Reshaping a nanobody against a RelE/ParE family toxin

The target is a type II toxin-antitoxin system RelE/ParE family toxin from Prevotellaceae: MVKILLLTPFKEVYRDIATYTLNEYGKTTLRKFTEEFTNITRRLADYPTSSPEEPLLKKLSHRYRSIIFRKNFKIIYRYEETSKVILLVDIWDMRMSTQNLMKKFKKKDCNK

The starting design is a nanobody (VHH) of 120 residues: QVQLVESGGGMVQPGGSLRLSCAASGFQFELFDMSWVRRAPGKGPEWVSSIDFLGNETLYADSVKGRFTISRDNAKNTLYLQMNSLKPEDTALYYCAKVFLRGGILYIDWGQGTQVTVSS

The site is mostly helical. The toxin offers hydrophobic surface at Leu6, Tyr14, Ala18, Leu22, Leu30 and Phe37, alongside the charged Lys11, Glu12 and Arg15. The nanobody's CDR1 loop reaches from toxin Lys11 to Leu30, CDR2 lies by toxin Leu5, Leu6 and Phe37, and CDR3 faces toxin Glu12 and Arg15. Numbering is sequential along each chain and follows no antibody scheme.

Nothing here is measured: all structures and effects on binding are a model's predictions. A script chooses the edits, building each mutant from the best design so far.

1. With L31K in CDR1 and F53W in CDR2, the mutant is less likely to bind, by the model. Binder Leu31 normally rests against toxin Tyr14 and Ala18, and Phe53 against toxin Leu6, Lys11 and Tyr14. The mutant cannot be placed reliably, so its contacts are unknown. A charge on this hydrophobic surface, a bulkier ring, or both could be responsible, and the starting design stays.

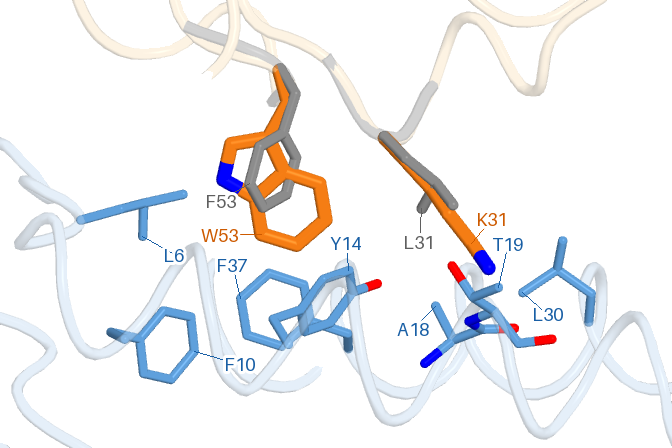
L31K and F53W, laid onto the earlier pose near toxin Leu6, Tyr14 and Ala18, with old side chains gray, new ones orange and toxin residues blue. The close-ups each come from a single predicted structure, whose polar contacts are dashed; the description keeps to bonds found in a majority of the models.

2. G103Q, in CDR3, is predicted to be harmless but no real help, and is left behind. Glycine and glutamine both hydrogen-bond to toxin Glu12 through the backbone, which may be why the added side chain matters so little.

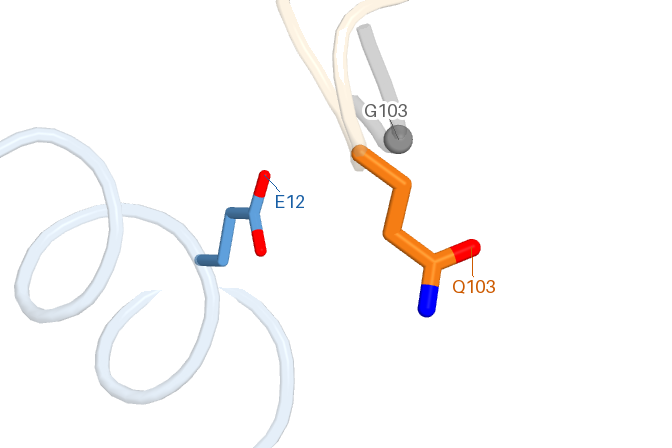
G103Q beside toxin Glu12.

3. E57D in CDR2 comes with L101T in CDR3, and the modelled interface improves. The shorter acid still lies against toxin Leu5, while the small, polar threonine only grazes toxin Thr8, Glu12 and Arg15, as leucine did. These contacts do not explain the gain. Both edits are carried forward.

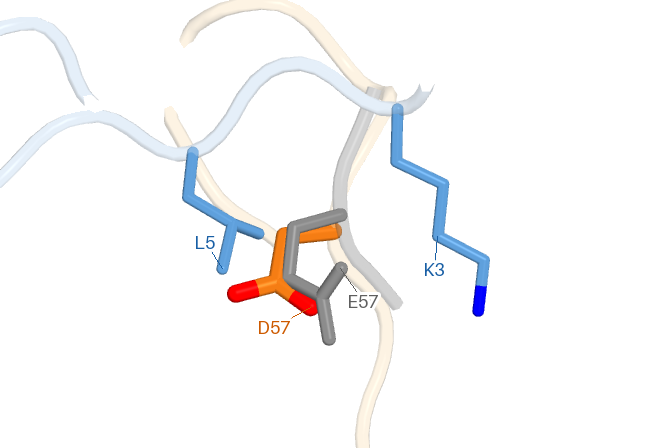
E57D near toxin Lys3 and Leu5.

4. F32Y, in CDR1, leaves the prediction about where it was and is not kept. Either ring lies against toxin Arg15, and the extra hydroxyl appears to find no useful partner.

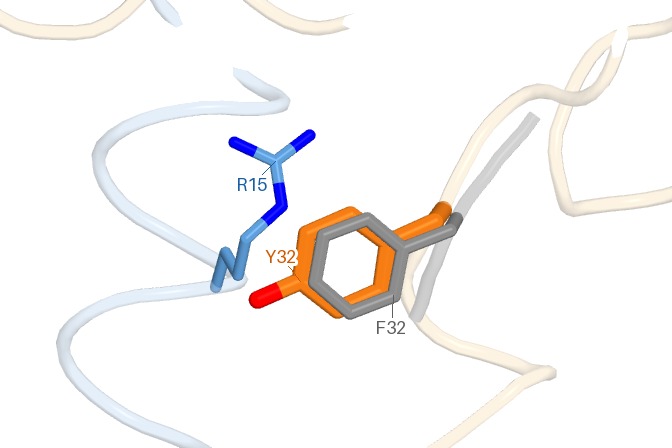
F32Y beside toxin Arg15.

5. The pairing of L31Y in CDR1 with D57F in CDR2 is computed to be strongly unfavorable. In the best design so far, Leu31 nestles among toxin Tyr14, Arg15 and Ala18, and Asp57 touches toxin Leu5. No trustworthy arrangement emerges for the mutant. Tyrosine may be too large for the leucine's space, but the swap of an acid for a ring could also be at fault. Both edits are dropped.

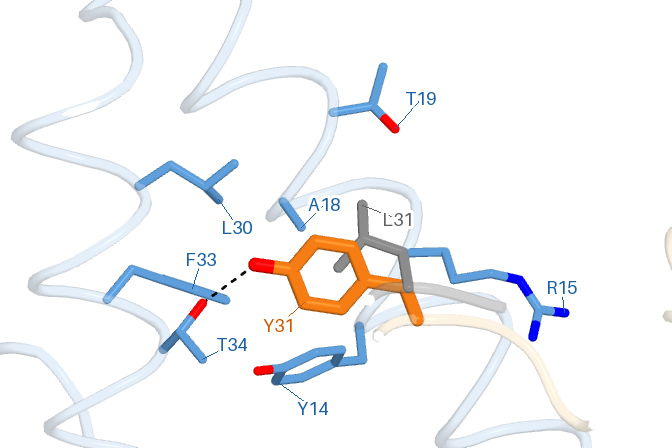
L31Y among toxin Tyr14, Arg15, Ala18 and Leu30.

6. Combining F32Y with T101Y in CDR3 makes no appreciable difference to the model, so neither is adopted. Binder Tyr32 keeps the ring contact with toxin Arg15, and position 101, previously at the fringe of the interface, gains a backbone hydrogen bond to that arginine. A new contact does not always bring a better prediction.

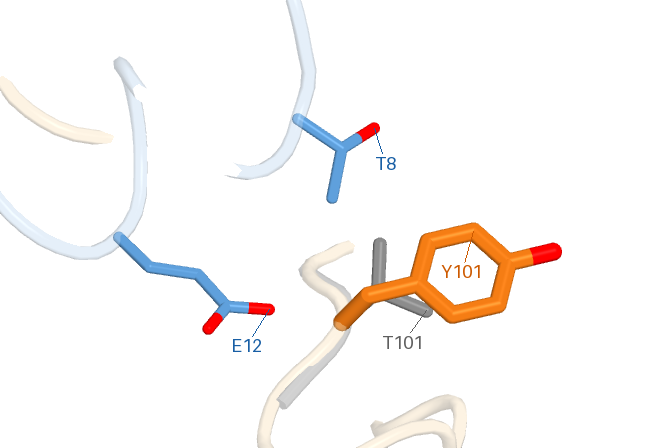
T101Y near toxin Thr8 and Glu12.

7. F53L, in CDR2, is predicted to be helpful and joins the best design so far. Leucine touches toxin Leu6, Lys11 and Tyr14, just as phenylalanine did. With the partners unchanged, a plausible reading is that a smaller hydrophobic side chain fits more comfortably among them.

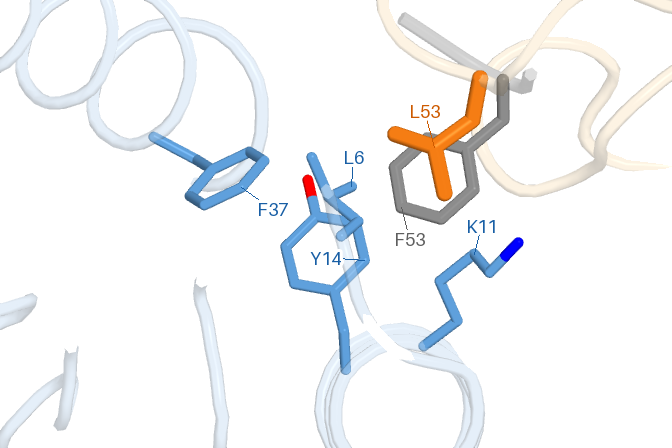
F53L among toxin Leu6, Lys11, Tyr14 and Phe37.

8. After F100D and G103R, both in CDR3, the modelled interface deteriorates sharply. Beforehand, binder Phe100 leans on toxin Arg15 and Gly103 only brushes toxin Glu12. On paper each new charge complements its neighbor, yet the model finds no dependable way to seat the mutant, and it is discarded. Charged groups are costly to pull out of water, and these may lack the geometry to repay that cost.

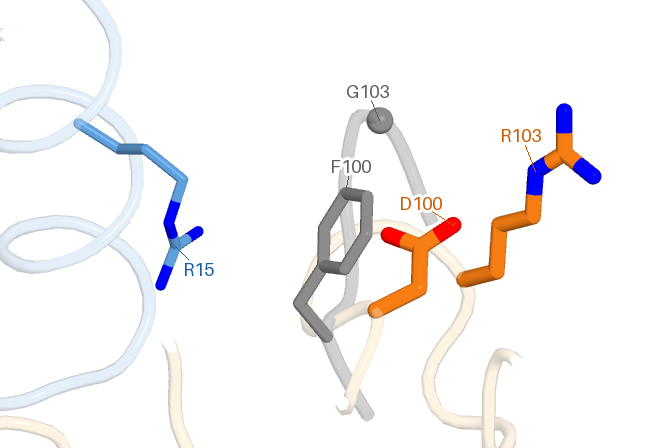
F100D and G103R with toxin Arg15.

9. Q28W and E30N, both in CDR1, give a mutant that the model finds more likely to bind. Binder Trp28 keeps glutamine's contacts with toxin Leu22 and Leu30 and adds toxin Lys27. Binder Asn30 settles against toxin Thr34 and hydrogen-bonds to it, where glutamate hardly made contact. A broad ring suits leucines and a lysine's hydrocarbon stem, and an amide suits a hydroxyl, so either edit may contribute. Both are kept.

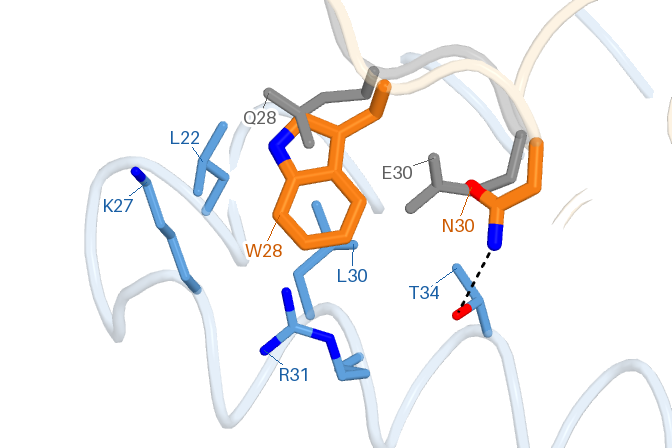
Q28W and E30N near toxin Leu22, Lys27, Leu30 and Thr34.

10. W28D, in CDR1, is predicted to be very harmful. Aspartate loses the tryptophan's contact with toxin Lys27 and scarcely reaches toxin Leu22 and Leu30. As the only edit, it pins the loss on position 28, where a short, charged side chain seems unable to cover the hydrophobic patch. Tryptophan stays.

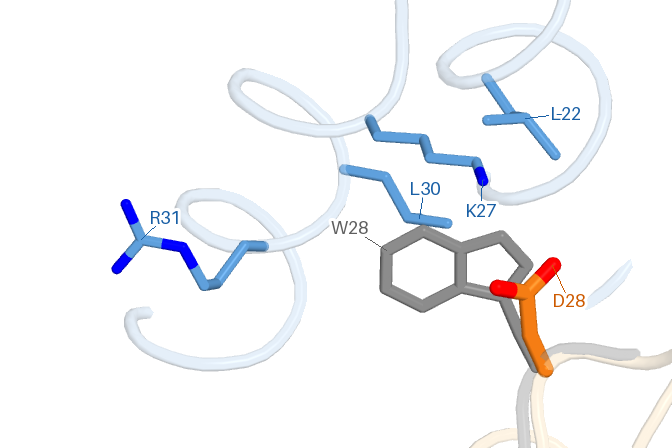
W28D near toxin Leu22, Lys27 and Leu30.

11. Together, T58I in CDR2 and F100N in CDR3 are computed to be favorable, and both go forward. Position 58 has no consistent contact with the toxin before or after. Binder Asn100 trades the ring's packing on toxin Arg15 for a hydrogen bond, and its neighbors engage too: Thr101 now presses on toxin Glu12 and hydrogen-bonds to toxin Arg15, while binder Arg102 gains a backbone hydrogen bond to that glutamate. This polar network is a likely explanation, though the two edits are never tested apart.

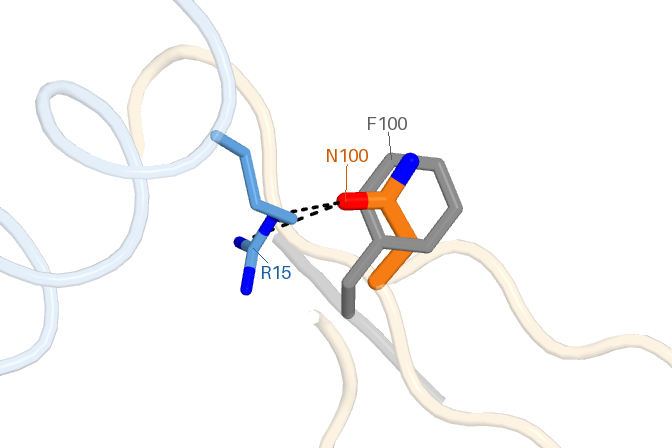
F100N beside toxin Arg15.

12. L54M in CDR2 plus G103Y in CDR3 makes binding less likely, by the model, and the pair is set aside. Methionine keeps leucine's contacts with toxin Leu6, Phe37 and Thr41, and tyrosine keeps the backbone hydrogen bond to toxin Glu12. The losses lie elsewhere: binder Asn30 no longer packs against toxin Thr34, and binder Arg102 loses its bond to toxin Glu12. One or both new side chains may nudge the loops out of position.

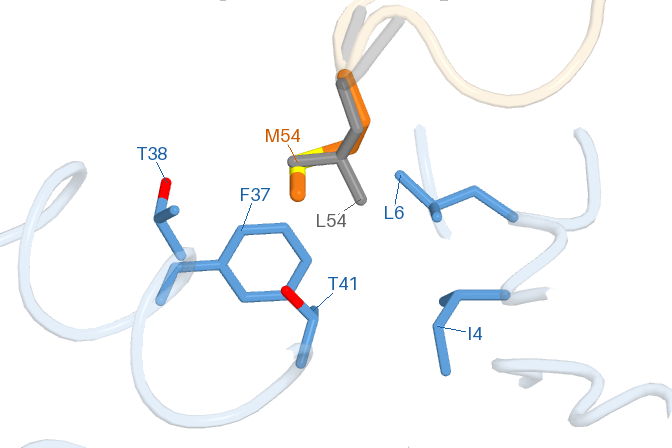
L54M among toxin Ile4, Leu6, Phe37 and Thr41.

13. With L53I in CDR2 and T101H in CDR3, the modelled interface deteriorates badly. Isoleucine gives up leucine's contact with toxin Lys11. Binder Thr101 had been resting on toxin Thr8 and Glu12 and hydrogen-bonding to Glu12 and Arg15, whereas histidine only skims them, perhaps because its ring cannot stand in for the hydroxyl. Binder Asp33 also stops packing against toxin Lys11, and binder Arg102 and Gly104 lose their backbone bonds to toxin Glu12. A new contact between binder Leu54 and toxin Ile4 does not compensate, and neither edit is kept.

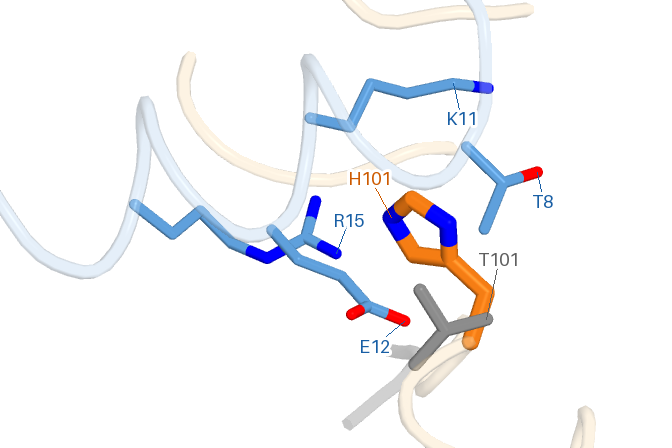
T101H near toxin Thr8, Lys11, Glu12 and Arg15.

14. The mutant carrying F32H in CDR1 and G104Y in CDR3 is much less likely to bind, by the model, and is dropped. Histidine still lies against toxin Arg15, but position 104 loses its backbone bond to toxin Glu12 and has no lasting contact. Binder Asn100 loses its bond to toxin Arg15, and Thr101 both its packing on toxin Thr8 and its bond to toxin Glu12. Glycine may permit a loop shape that tyrosine cannot, although the histidine could share the blame.

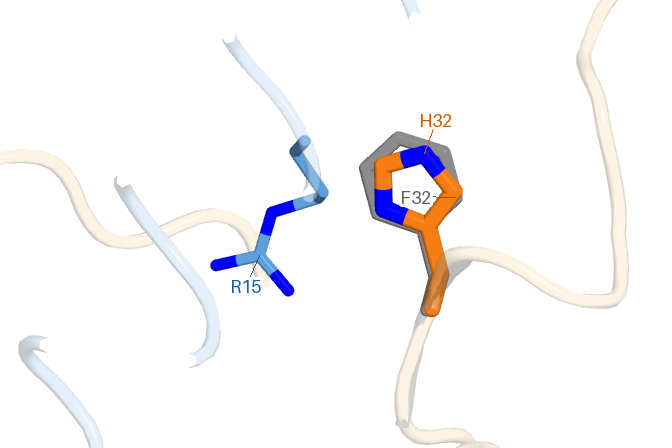
F32H beside toxin Arg15.

15. W28D in CDR1, joined by T101N in CDR3, is computed to be highly unfavorable. Of the tryptophan's partners, aspartate retains only toxin Leu30. Asparagine, though polar, fails to reproduce threonine's hydrogen bonds to toxin Glu12 and Arg15, and binder Asp33, Arg102 and Gly104 suffer the same losses as in mutant 13. Since W28D is very damaging alone, the share due to T101N is unclear. The best design so far stands.

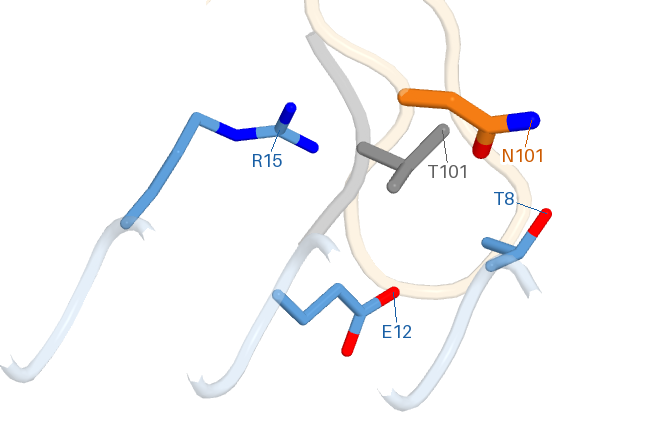
T101N near toxin Thr8, Glu12 and Arg15.

16. F32Y in CDR1 with T101E in CDR3 is predicted to be harmful, and is not adopted. Binder Tyr32 still meets toxin Arg15. Glutamate keeps the contact with toxin Thr8 and the backbone bond to toxin Arg15, but loses threonine's other hydrogen bonds. Binder Asp33 loses its packing on toxin Lys11, and binder Asn100 and Arg102 their hydrogen bonds. F32Y was neutral earlier, so suspicion falls on the longer, acidic side chain placed near toxin Glu12.

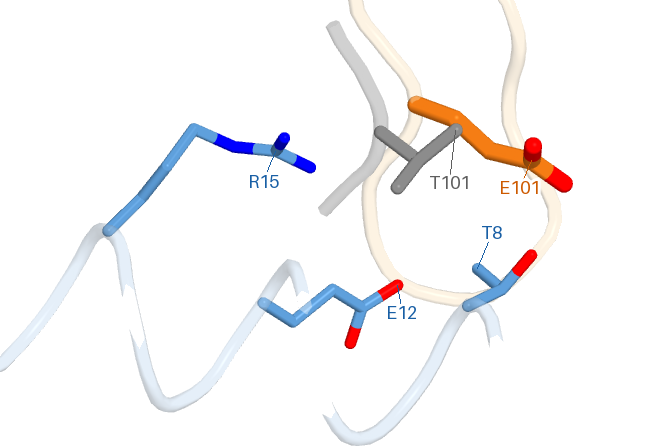
T101E near toxin Thr8, Glu12 and Arg15.

The best design overall is mutant 11, which the model finds far more likely to bind than the start, with a confidently predicted interface. It carries Q28W, E30N, F53L, E57D, T58I, F100N and L101T: QVQLVESGGGMVQPGGSLRLSCAASGFWFNLFDMSWVRRAPGKGPEWVSSIDLLGNDILYADSVKGRFTISRDNAKNTLYLQMNSLKPEDTALYYCAKVNTRGGILYIDWGQGTQVTVSS

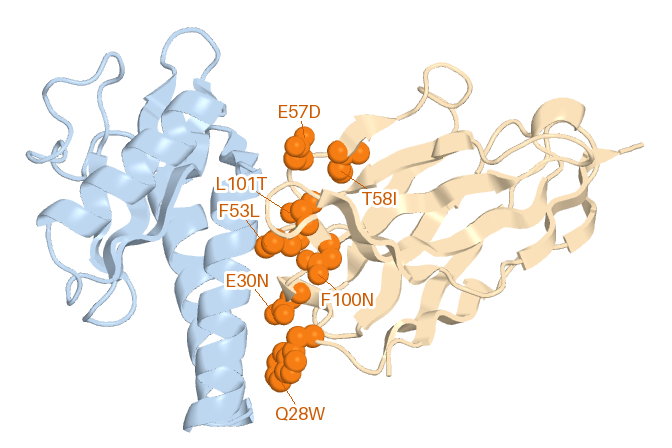
The whole final complex, with the toxin pale blue, the nanobody pale orange and side chains that differ from the start as orange spheres.

On this toxin's hydrophobic surface, the predictions favor nonpolar side chains sized to each spot. That means a broad tryptophan at binder position 28, over toxin Leu22, Lys27 and Leu30, but leucine in preference to phenylalanine at 53. Binder Leu31 and Leu54 complete the packing, though their replacements were only tried alongside other edits. Around them, the binder's ring at 32, phenylalanine or tyrosine, rests on toxin Arg15, its Asp33 forms a salt bridge with toxin Lys11, its Asn30 bonds to toxin Thr34, and its Asp57 touches toxin Leu5.

At toxin Glu12 and Arg15, the predictions favor hydrogen bonds from small, neutral side chains, binder Asn100 and Thr101, supported by the backbone of residues 102 to 104. They argue most directly against aspartate at 28. On the weaker evidence of paired edits, they also disfavor charge or bulk at 31, new charges in CDR3, tyrosine in place of that loop's glycines, and replacing Thr101 once its hydrogen bonds have formed.